Interviewer: What surface of the target does this minibinder cover?

Designer: The target is an archaeal Jab1/MPN domain protein related to the proteasome lid subunits RPN8 and RPN11. The 86-residue binder covers a helix near its N-terminus, a neighbouring strand, and an acidic loop leading into a C-terminal helix with exposed hydrophobic side chains.

Interviewer: The target sequence is: MNKNIEIEKGTLEFILEIGKSAYPKEMVGLLTTKDKVISDVILVPGTFTSEVNAIMRLDMLPVGMNVIGSVHSHPSGNTRPSEADKQMFSKNGKIHIITGSPFKWGDWSFYDKQAKEISLKVVEGDEDDTWSEEIKWLKENIEE

The starting binder is: IIYLGLKKNKDLIMMANALFEEPEDPNDNEITITLIAGIYDRVNGKLYILEKTVRVPKGDINATLKAILEFLEKADDKAKEIKRNH

Computed backbone of the complex, before any changes:
């Protein structure tokens, strides 16, 4: 039975392209949802890859953001979790994605907290505007 | 973490976020902000990553917002440049 959580096609496409660009290094990101759809990814800088567990547990997460899990890439192309991945999954989040080289459509696996492989329904998302509204908000909230 | 949203349309997929870290040294009164933007050109199949690290005084909201604005304007300019080349 599928979970209640779905993933937007564009989000998954972007995740694959980030993994390809980072190759041969790993990419790491945090998955967030909107209306129970995984619609966004927060990229974790390489200097923070070993700190993903702390990031997911601490009050470093933004208020109102729903981080549901993580994504990382395996340059080897093997999308099965390592023992370290399984430990991280068990302590953090509900849904995890591992992508692999050559990062083509389908070069991923989804996992639950117990590192059991699961399926997510891929859905189309709404088109978004550019960053215009965010830039406007920032300008209005800078005192000068 | 400040998150500026993943924007998706037929031509581009874009994201930006900021990560904040407090200093390990308690005598250090600055925070470090790592700003990242990813812009994927869906038409040409090319990804652009922009990253910048800045330090601002702890608690200085104005300096923090200015750093984010400056970075996001540059990322938005890159996105517009990519669209013009379609």
């Amino acid at each position: 039975m599928n979970k209640n959580i779905e993933i937007e096609k564009g989000t998954l496409e972007f995740i694959l392209e980030i993994g390809k660009s980072a190759y041969p290094k790993e990419m790491v990101g945090l998955l967030t949802t909107k209306d129970k759809v995984i619609s966004d990814v927060i990229l974790v800088p390489g200097t923070f890859t070993s700190e993903v567990n702390a990031i997911m547990r601490l009050d470093m997460l933004p208020v109102g953001m729903n981080v549901i899990g993580s994504v990382h890439s395996h340059p080897s192309g093997n999308t099965r979790p390592s023992e370290a991945d399984k430990q991280m999954f068990s302590k953090n989040g509900k849904i995890h994605i591992i992508t692999g080289s050559p990062f083509k459509w389908g070069d991923w696996s989804f996992y639950d907290k117990q590192a059991k492989e699961i399926s997510l329904k891929v859905v189309e998302g709404d088109e978004d505007d550019t960053w215009s509204e965010e830039i406007k908000w920032l300008k209005e909230n800078i005192e000068e | 973490i400040i998150y500026l949203g993943l924007k998706k349309n037929k031509d581009l997929i874009m994201m930006a976020n900021a990560l904040f870290e407090e200093p390990e040294d308690p005598n250090d009164n600055e925070i470090t902000i790592t700003l990242i933007a990813g812009i994927y050109d869906r038409v040409n199949g090319k990804l652009y990553i922009l990253e910048k690290t800045v330090r601002v005084p702890k608690g200085d909201i104005n300096a923090t917002l200015k750093a984010i604005l400056e970075f996001l304007e540059k990322a938005d300019d890159k996105a517009k440049e990519i669209k013009r080349n379609h």

What kind of evidence do we have?

Designer: All structures and outcomes here are computed, and none is confirmed by experiment. Each variant is compared with the baseline, the best design so far.

Interviewer: In the binder's helix, Ala75 rests on target Trp131. What does Ala75 to Met do?

Designer: Predicted binding is about the same, so the baseline stays. Methionine meets the same tryptophan, and its extra length seems to add little.

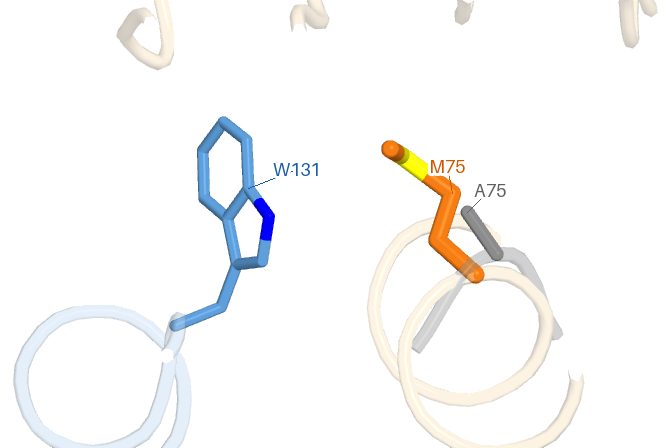
Ala75 to Met beside target Trp131, with the old side chain gray, the new one orange and target residues blue. The close-ups each come from a single predicted structure, whose polar contacts are dashed; only those that persist from model to model count as bonds in the text.

Interviewer: And Ala37 to Val, in the binder's third strand?

Designer: Ala37 only grazes target Trp131. The mutation is predicted to impair binding, and no reliable complex emerges. There may be too little room for a branched side chain.

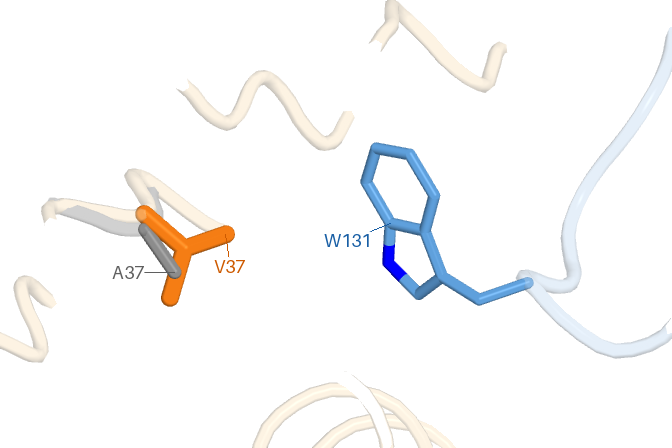
Ala37 to Val near target Trp131.

Interviewer: What about Met15 to Trp with Asn62 to Phe?

Designer: Met15, in the second strand, touches target Phe14 and Leu43. Helical Asn62 meets target Ile142 and hydrogen-bonds to the backbone of Glu143. The pair is predicted to impair binding and leaves the binder's placement uncertain. Added bulk could be responsible at either site.

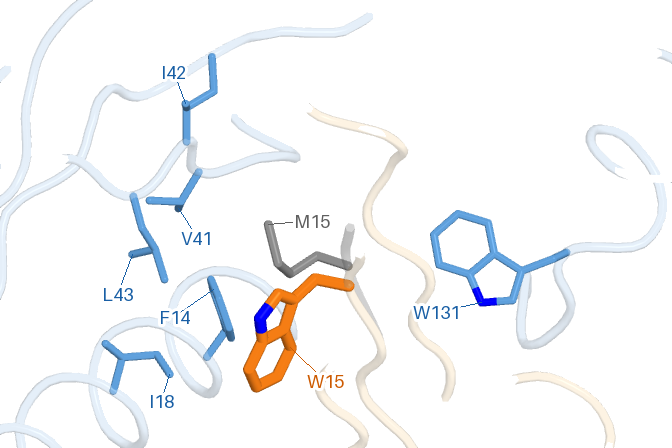
Met15 to Trp among target Phe14, Leu43 and Trp131.

Interviewer: How does Lys7 to Gln with Tyr40 to Arg fare?

Designer: Lys7, in the first strand, touches target Asp128 and Trp131 and forms a salt bridge with Glu134. Tyr40, in the third, covers target Glu13 and Phe14 and hydrogen-bonds to Glu17. Changing both is predicted to impair binding, with no dependable structure to explain why.

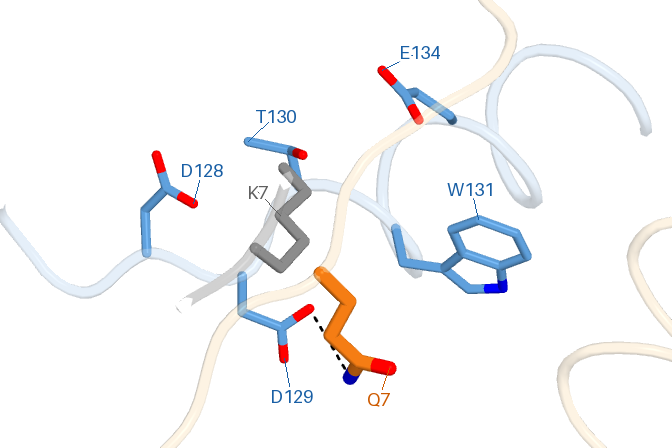
Lys7 to Gln near target Asp128, Trp131 and Glu134.

Interviewer: And Ala16 to Asp with Tyr40 to Lys?

Designer: Ala16, in the second strand, sits against target Trp131, while Tyr40 covers the target's first helix. These mutations are predicted to impair binding, and the modelled arrangement is unreliable. Charges may suit those aromatic neighbours poorly, but neither mutation is isolated.

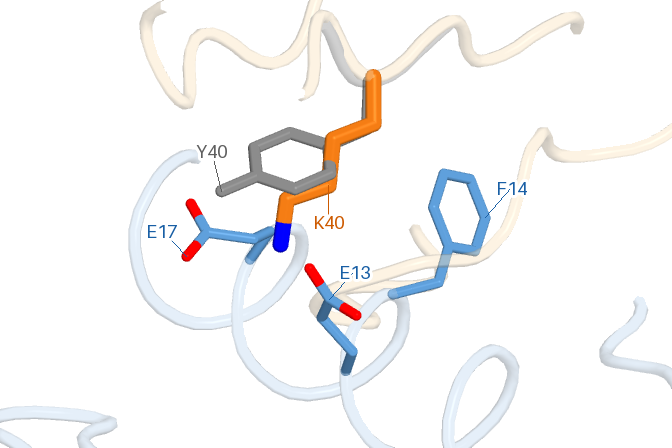
Tyr40 to Lys, overlaid on the earlier design's pose, with target Glu13, Phe14 and Glu17.

Interviewer: Binder Leu6, in the first strand, contacts target Thr11, Phe14 and Asp40. What about Leu6 to Lys?

Designer: That is predicted to improve binding and becomes the baseline. Lysine forms salt bridges with target Asp40 and Asp128, while its backbone hydrogen-bonds to target Thr130 and Trp131. One positive charge probably ties two acidic parts of the surface together.

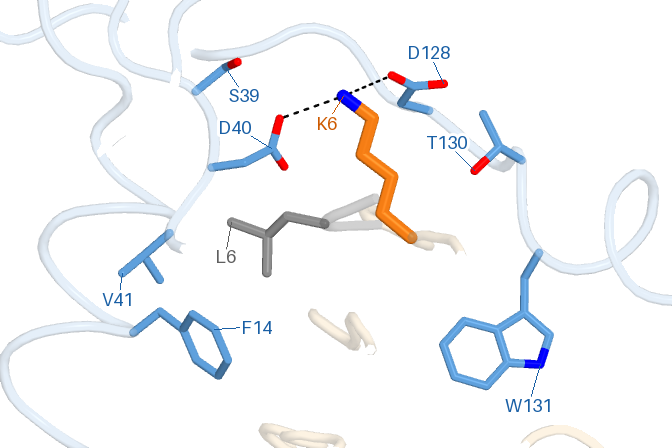
Leu6 to Lys with target Asp40, Asp128, Thr130 and Trp131.

Interviewer: Suppose Lys6 to Leu, at those salt bridges, comes with Ala75 to Leu, against target Trp131?

Designer: The combination is predicted to impair binding severely. Leu6 retains only a contact with target Asp40, and Leu75 still meets the tryptophan. Losing the lysine's bonds likely matters, though Leu75 may contribute.

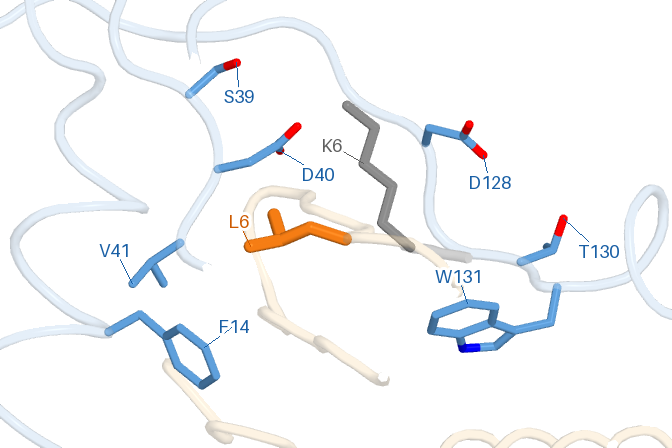
Lys6 to Leu with target Asp40, Asp128 and Trp131.

Interviewer: In the binder's helix, Ile68 leans on target Leu138. What does Ile68 to Arg do?

Designer: It is predicted to improve binding, so Arg68 is carried forward. It keeps that contact and adds a salt bridge to target Glu134. A polar side chain may fit better beside this acid.

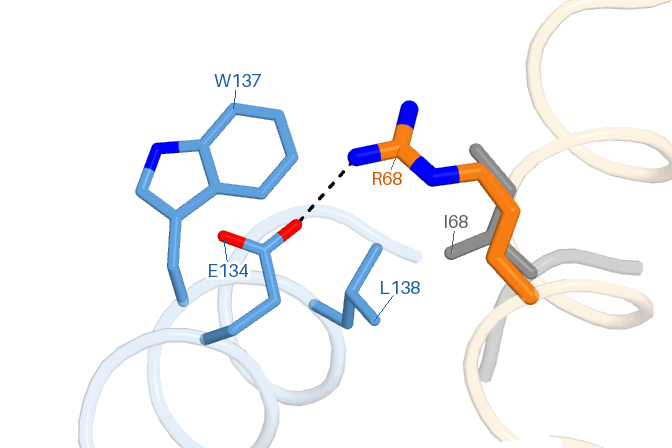
Ile68 to Arg with target Glu134, Trp137 and Leu138.

Interviewer: Binder Met15 now touches target Phe14, Asp40 and Val41. How about Met15 to Gln?

Designer: The prediction hardly moves, and methionine stays. Glutamine still meets target Phe14 and hydrogen-bonds to the backbone of Val41, perhaps compensating for lost packing.

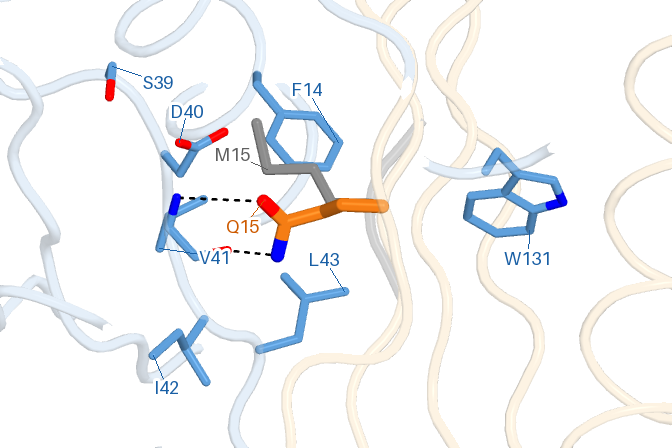
Met15 to Gln near target Phe14, Asp40 and Val41.

Interviewer: What about Ile1 to Tyr with Leu65 to Lys?

Designer: Ile1, at the binder's tip, contacts target Ile42 and Ile55. Helical Leu65 lies against target Trp137, Leu138, Asn141 and Ile142. Predicted binding is essentially unchanged, so neither mutation is kept. Tyr1 meets target Ile42 and Pro62, while Lys65 hydrogen-bonds to the backbone of target Asn141 and keeps the other contacts, probably through its hydrocarbon stem.

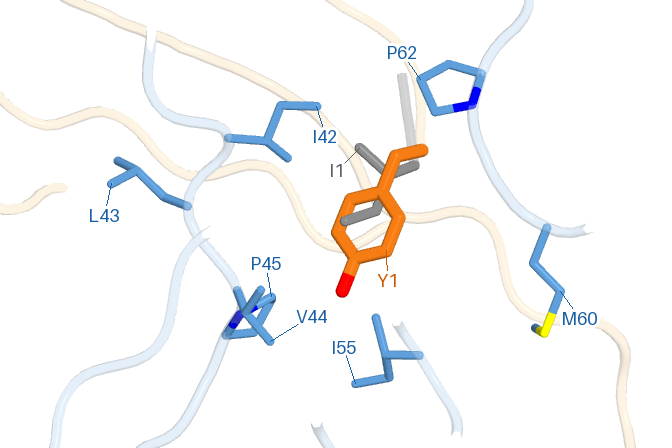
Ile1 to Tyr near target Ile42, Ile55 and Pro62.

Interviewer: Binder Ala37 just brushes target Leu43 and Trp131. And Ala37 to Ile?

Designer: This is predicted to impair binding. Isoleucine reaches the tryptophan, but binder Leu72 loses a backbone hydrogen bond to that residue. Together with valine's result, this suggests the position needs to stay small.

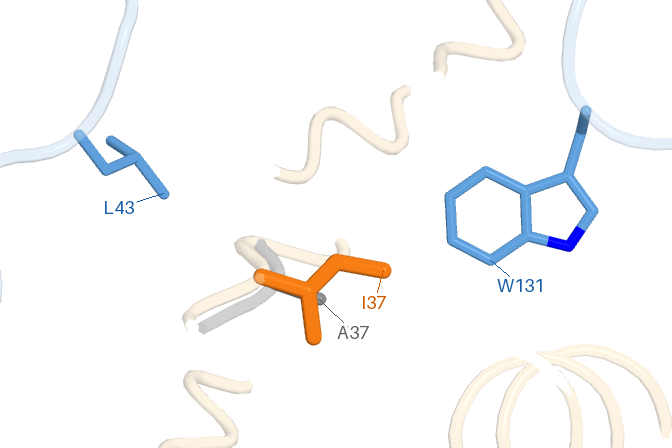
Ala37 to Ile with target Leu43 and Trp131.

Interviewer: Binder Lys7 currently contacts target Asp129 and Trp131. What follows from Lys7 to Leu?

Designer: No real change in binding is predicted, and the baseline stands. Leucine touches only target Asp129, so the charge here appears dispensable.

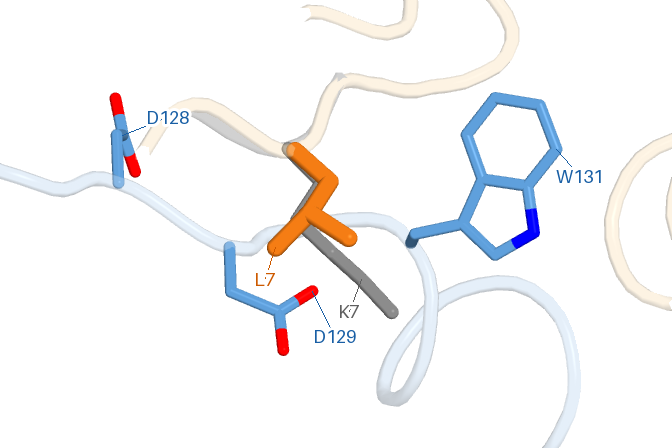
Lys7 to Leu near target Asp128, Asp129 and Trp131.

Interviewer: And Ile1 to Leu with Arg68 to Asn?

Designer: Ile1 touches target Ile42 and Ile55, and Arg68 pairs with target Glu134. Predicted binding stays level, and neither is adopted. Leu1 retains target Ile42, and Asn68 retains target Leu138 without the salt bridge. That bridge may be inessential, though the second mutation clouds the comparison.

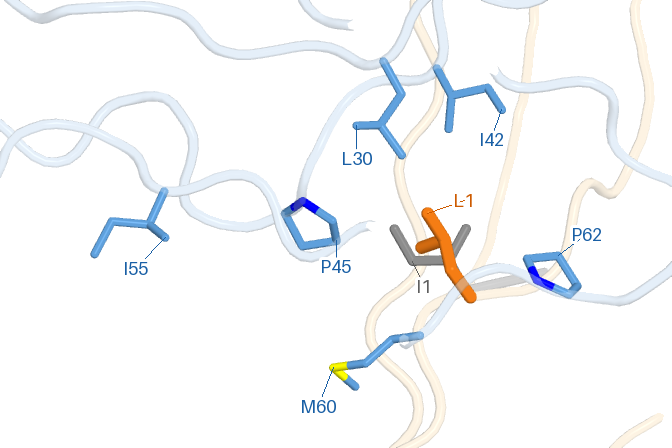
Ile1 to Leu near target Ile42 and Ile55.

Interviewer: Met14, in the binder's second strand, lies against target Trp131. What about Met14 to Phe?

Designer: The swap is predicted to impair binding. Phenylalanine still meets the tryptophan, and binder Asp76 gains a hydrogen bond to it, but binder Lys7 loses its contact there and Leu72 its backbone bond. A rigid ring may disturb the surrounding fit.

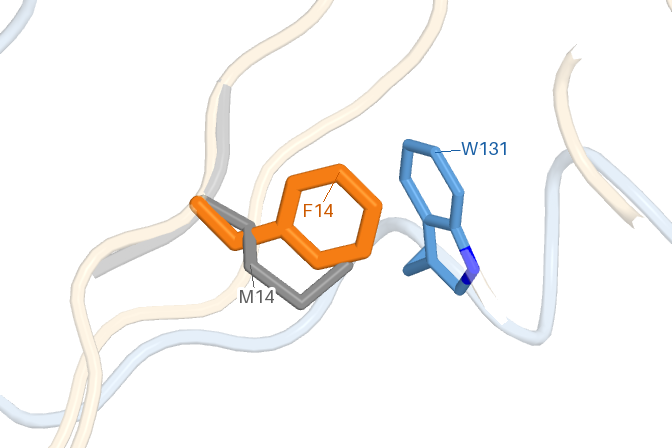
Met14 to Phe beside target Trp131.

Interviewer: How does Asn9 to Ser with Asn17 to Ser fare?

Designer: Asn9, in the first strand, touches target Glu127. Asn17, in the second, contacts target Ile42 and Leu43 and hydrogen-bonds to the latter's backbone. Together the mutations are predicted to improve binding, and both enter the baseline. Ser9 keeps its contact and Ser17 the hydrogen bond. Smaller side chains may let the sheet settle, but neither earns individual credit.

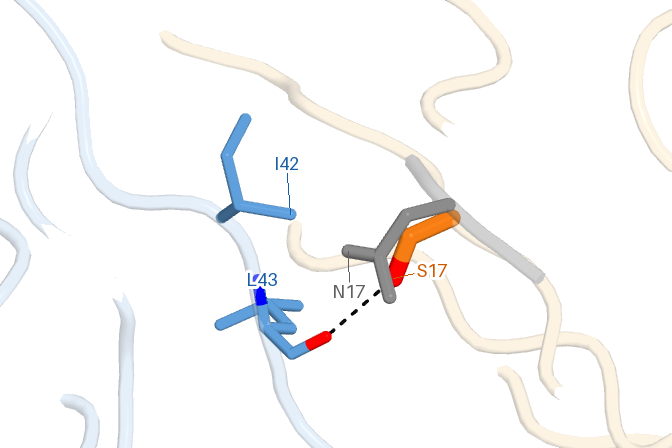
Asn17 to Ser with target Ile42 and Leu43.

Interviewer: What about Lys6 to Tyr with Met15 to Trp?

Designer: Lys6 bridges target Asp40 and Asp128, and Met15 now touches target Phe14, Ile42 and Leu43. This variant is predicted to impair binding greatly. Tyr6 keeps the backbone bonds and hydrogen-bonds to target Asp128, but both salt bridges vanish. Trp15 meets target Phe14 and Leu43. Lost charge, extra bulk or both could explain it.

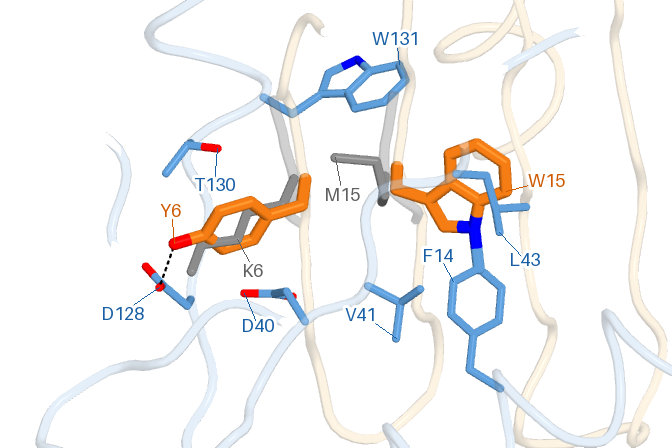
Lys6 to Tyr and Met15 to Trp with target Phe14, Asp40, Leu43 and Asp128.

Interviewer: And Tyr3 to Pro with Leu47 to Ala?

Designer: Tyr3, in the first strand, touches target Ile42, Leu61, Pro62 and Met65 and hydrogen-bonds to Thr130. Leu47, in the fourth, covers target Phe14, Glu17 and Ile18. The pair is predicted to improve binding and is kept. Pro3 touches only target Met65. Ala47 retains target Glu17 and Ile18, and its backbone hydrogen-bonds to Ser21. With so much packing removed, the contacts don't readily explain the gain.

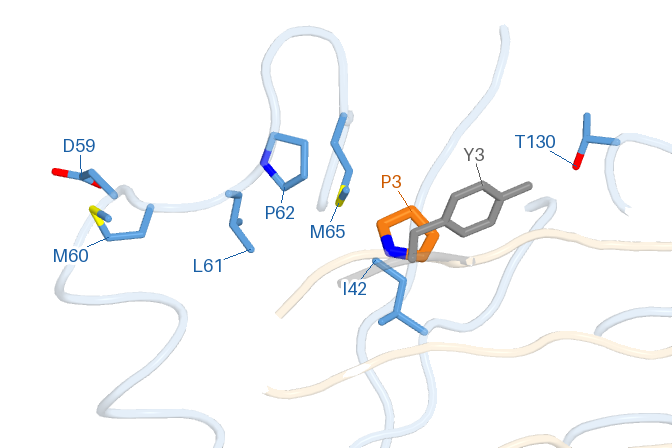
Tyr3 to Pro near target Ile42, Pro62, Met65 and Thr130.

Interviewer: Which design is best overall?

Designer: That one, carrying Pro3, Lys6, Ser9, Ser17, Ala47 and Arg68. It is predicted to bind far better than the start, with a confidently modelled interface. Its sequence is: IIPLGKKKSKDLIMMASALFEEPEDPNDNEITITLIAGIYDRVNGKAYILEKTVRVPKGDINATLKARLEFLEKADDKAKEIKRNH

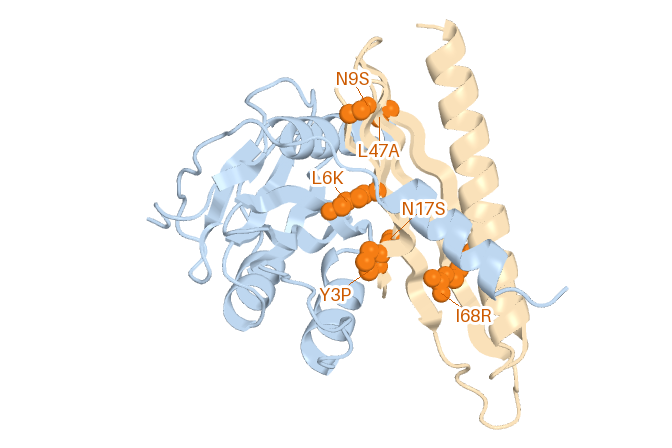
The final complex, with the target pale blue, the binder pale orange and side chains that differ from the start as orange spheres.

Interviewer: So what does this target want from a binder?

Designer: The predictions favor lysine at binder position 6, between target Asp40 and Asp128. They favor hydrophobic cover for the target's C-terminal helix, with binder Met14, Ala16 and Leu72 around its Trp131, and binder Leu65 and Leu69 along its Leu138 and Ile142. Beside these, position 68 suits a polar residue such as arginine.

Across the binder's sheet, position 15 accepts flexible methionine or glutamine, Ser17 bonds to the target's backbone, and Tyr40 covers target Phe14. Compact residues are favored at 9 with 17, and at 3 with 47, though the evidence covers only those pairs.

The predictions argue against losing the charge at 6, branching at 37 and phenylalanine at 14. Tryptophan at 15 and a positive charge at 40 also look unfavorable, but appear only alongside other mutations.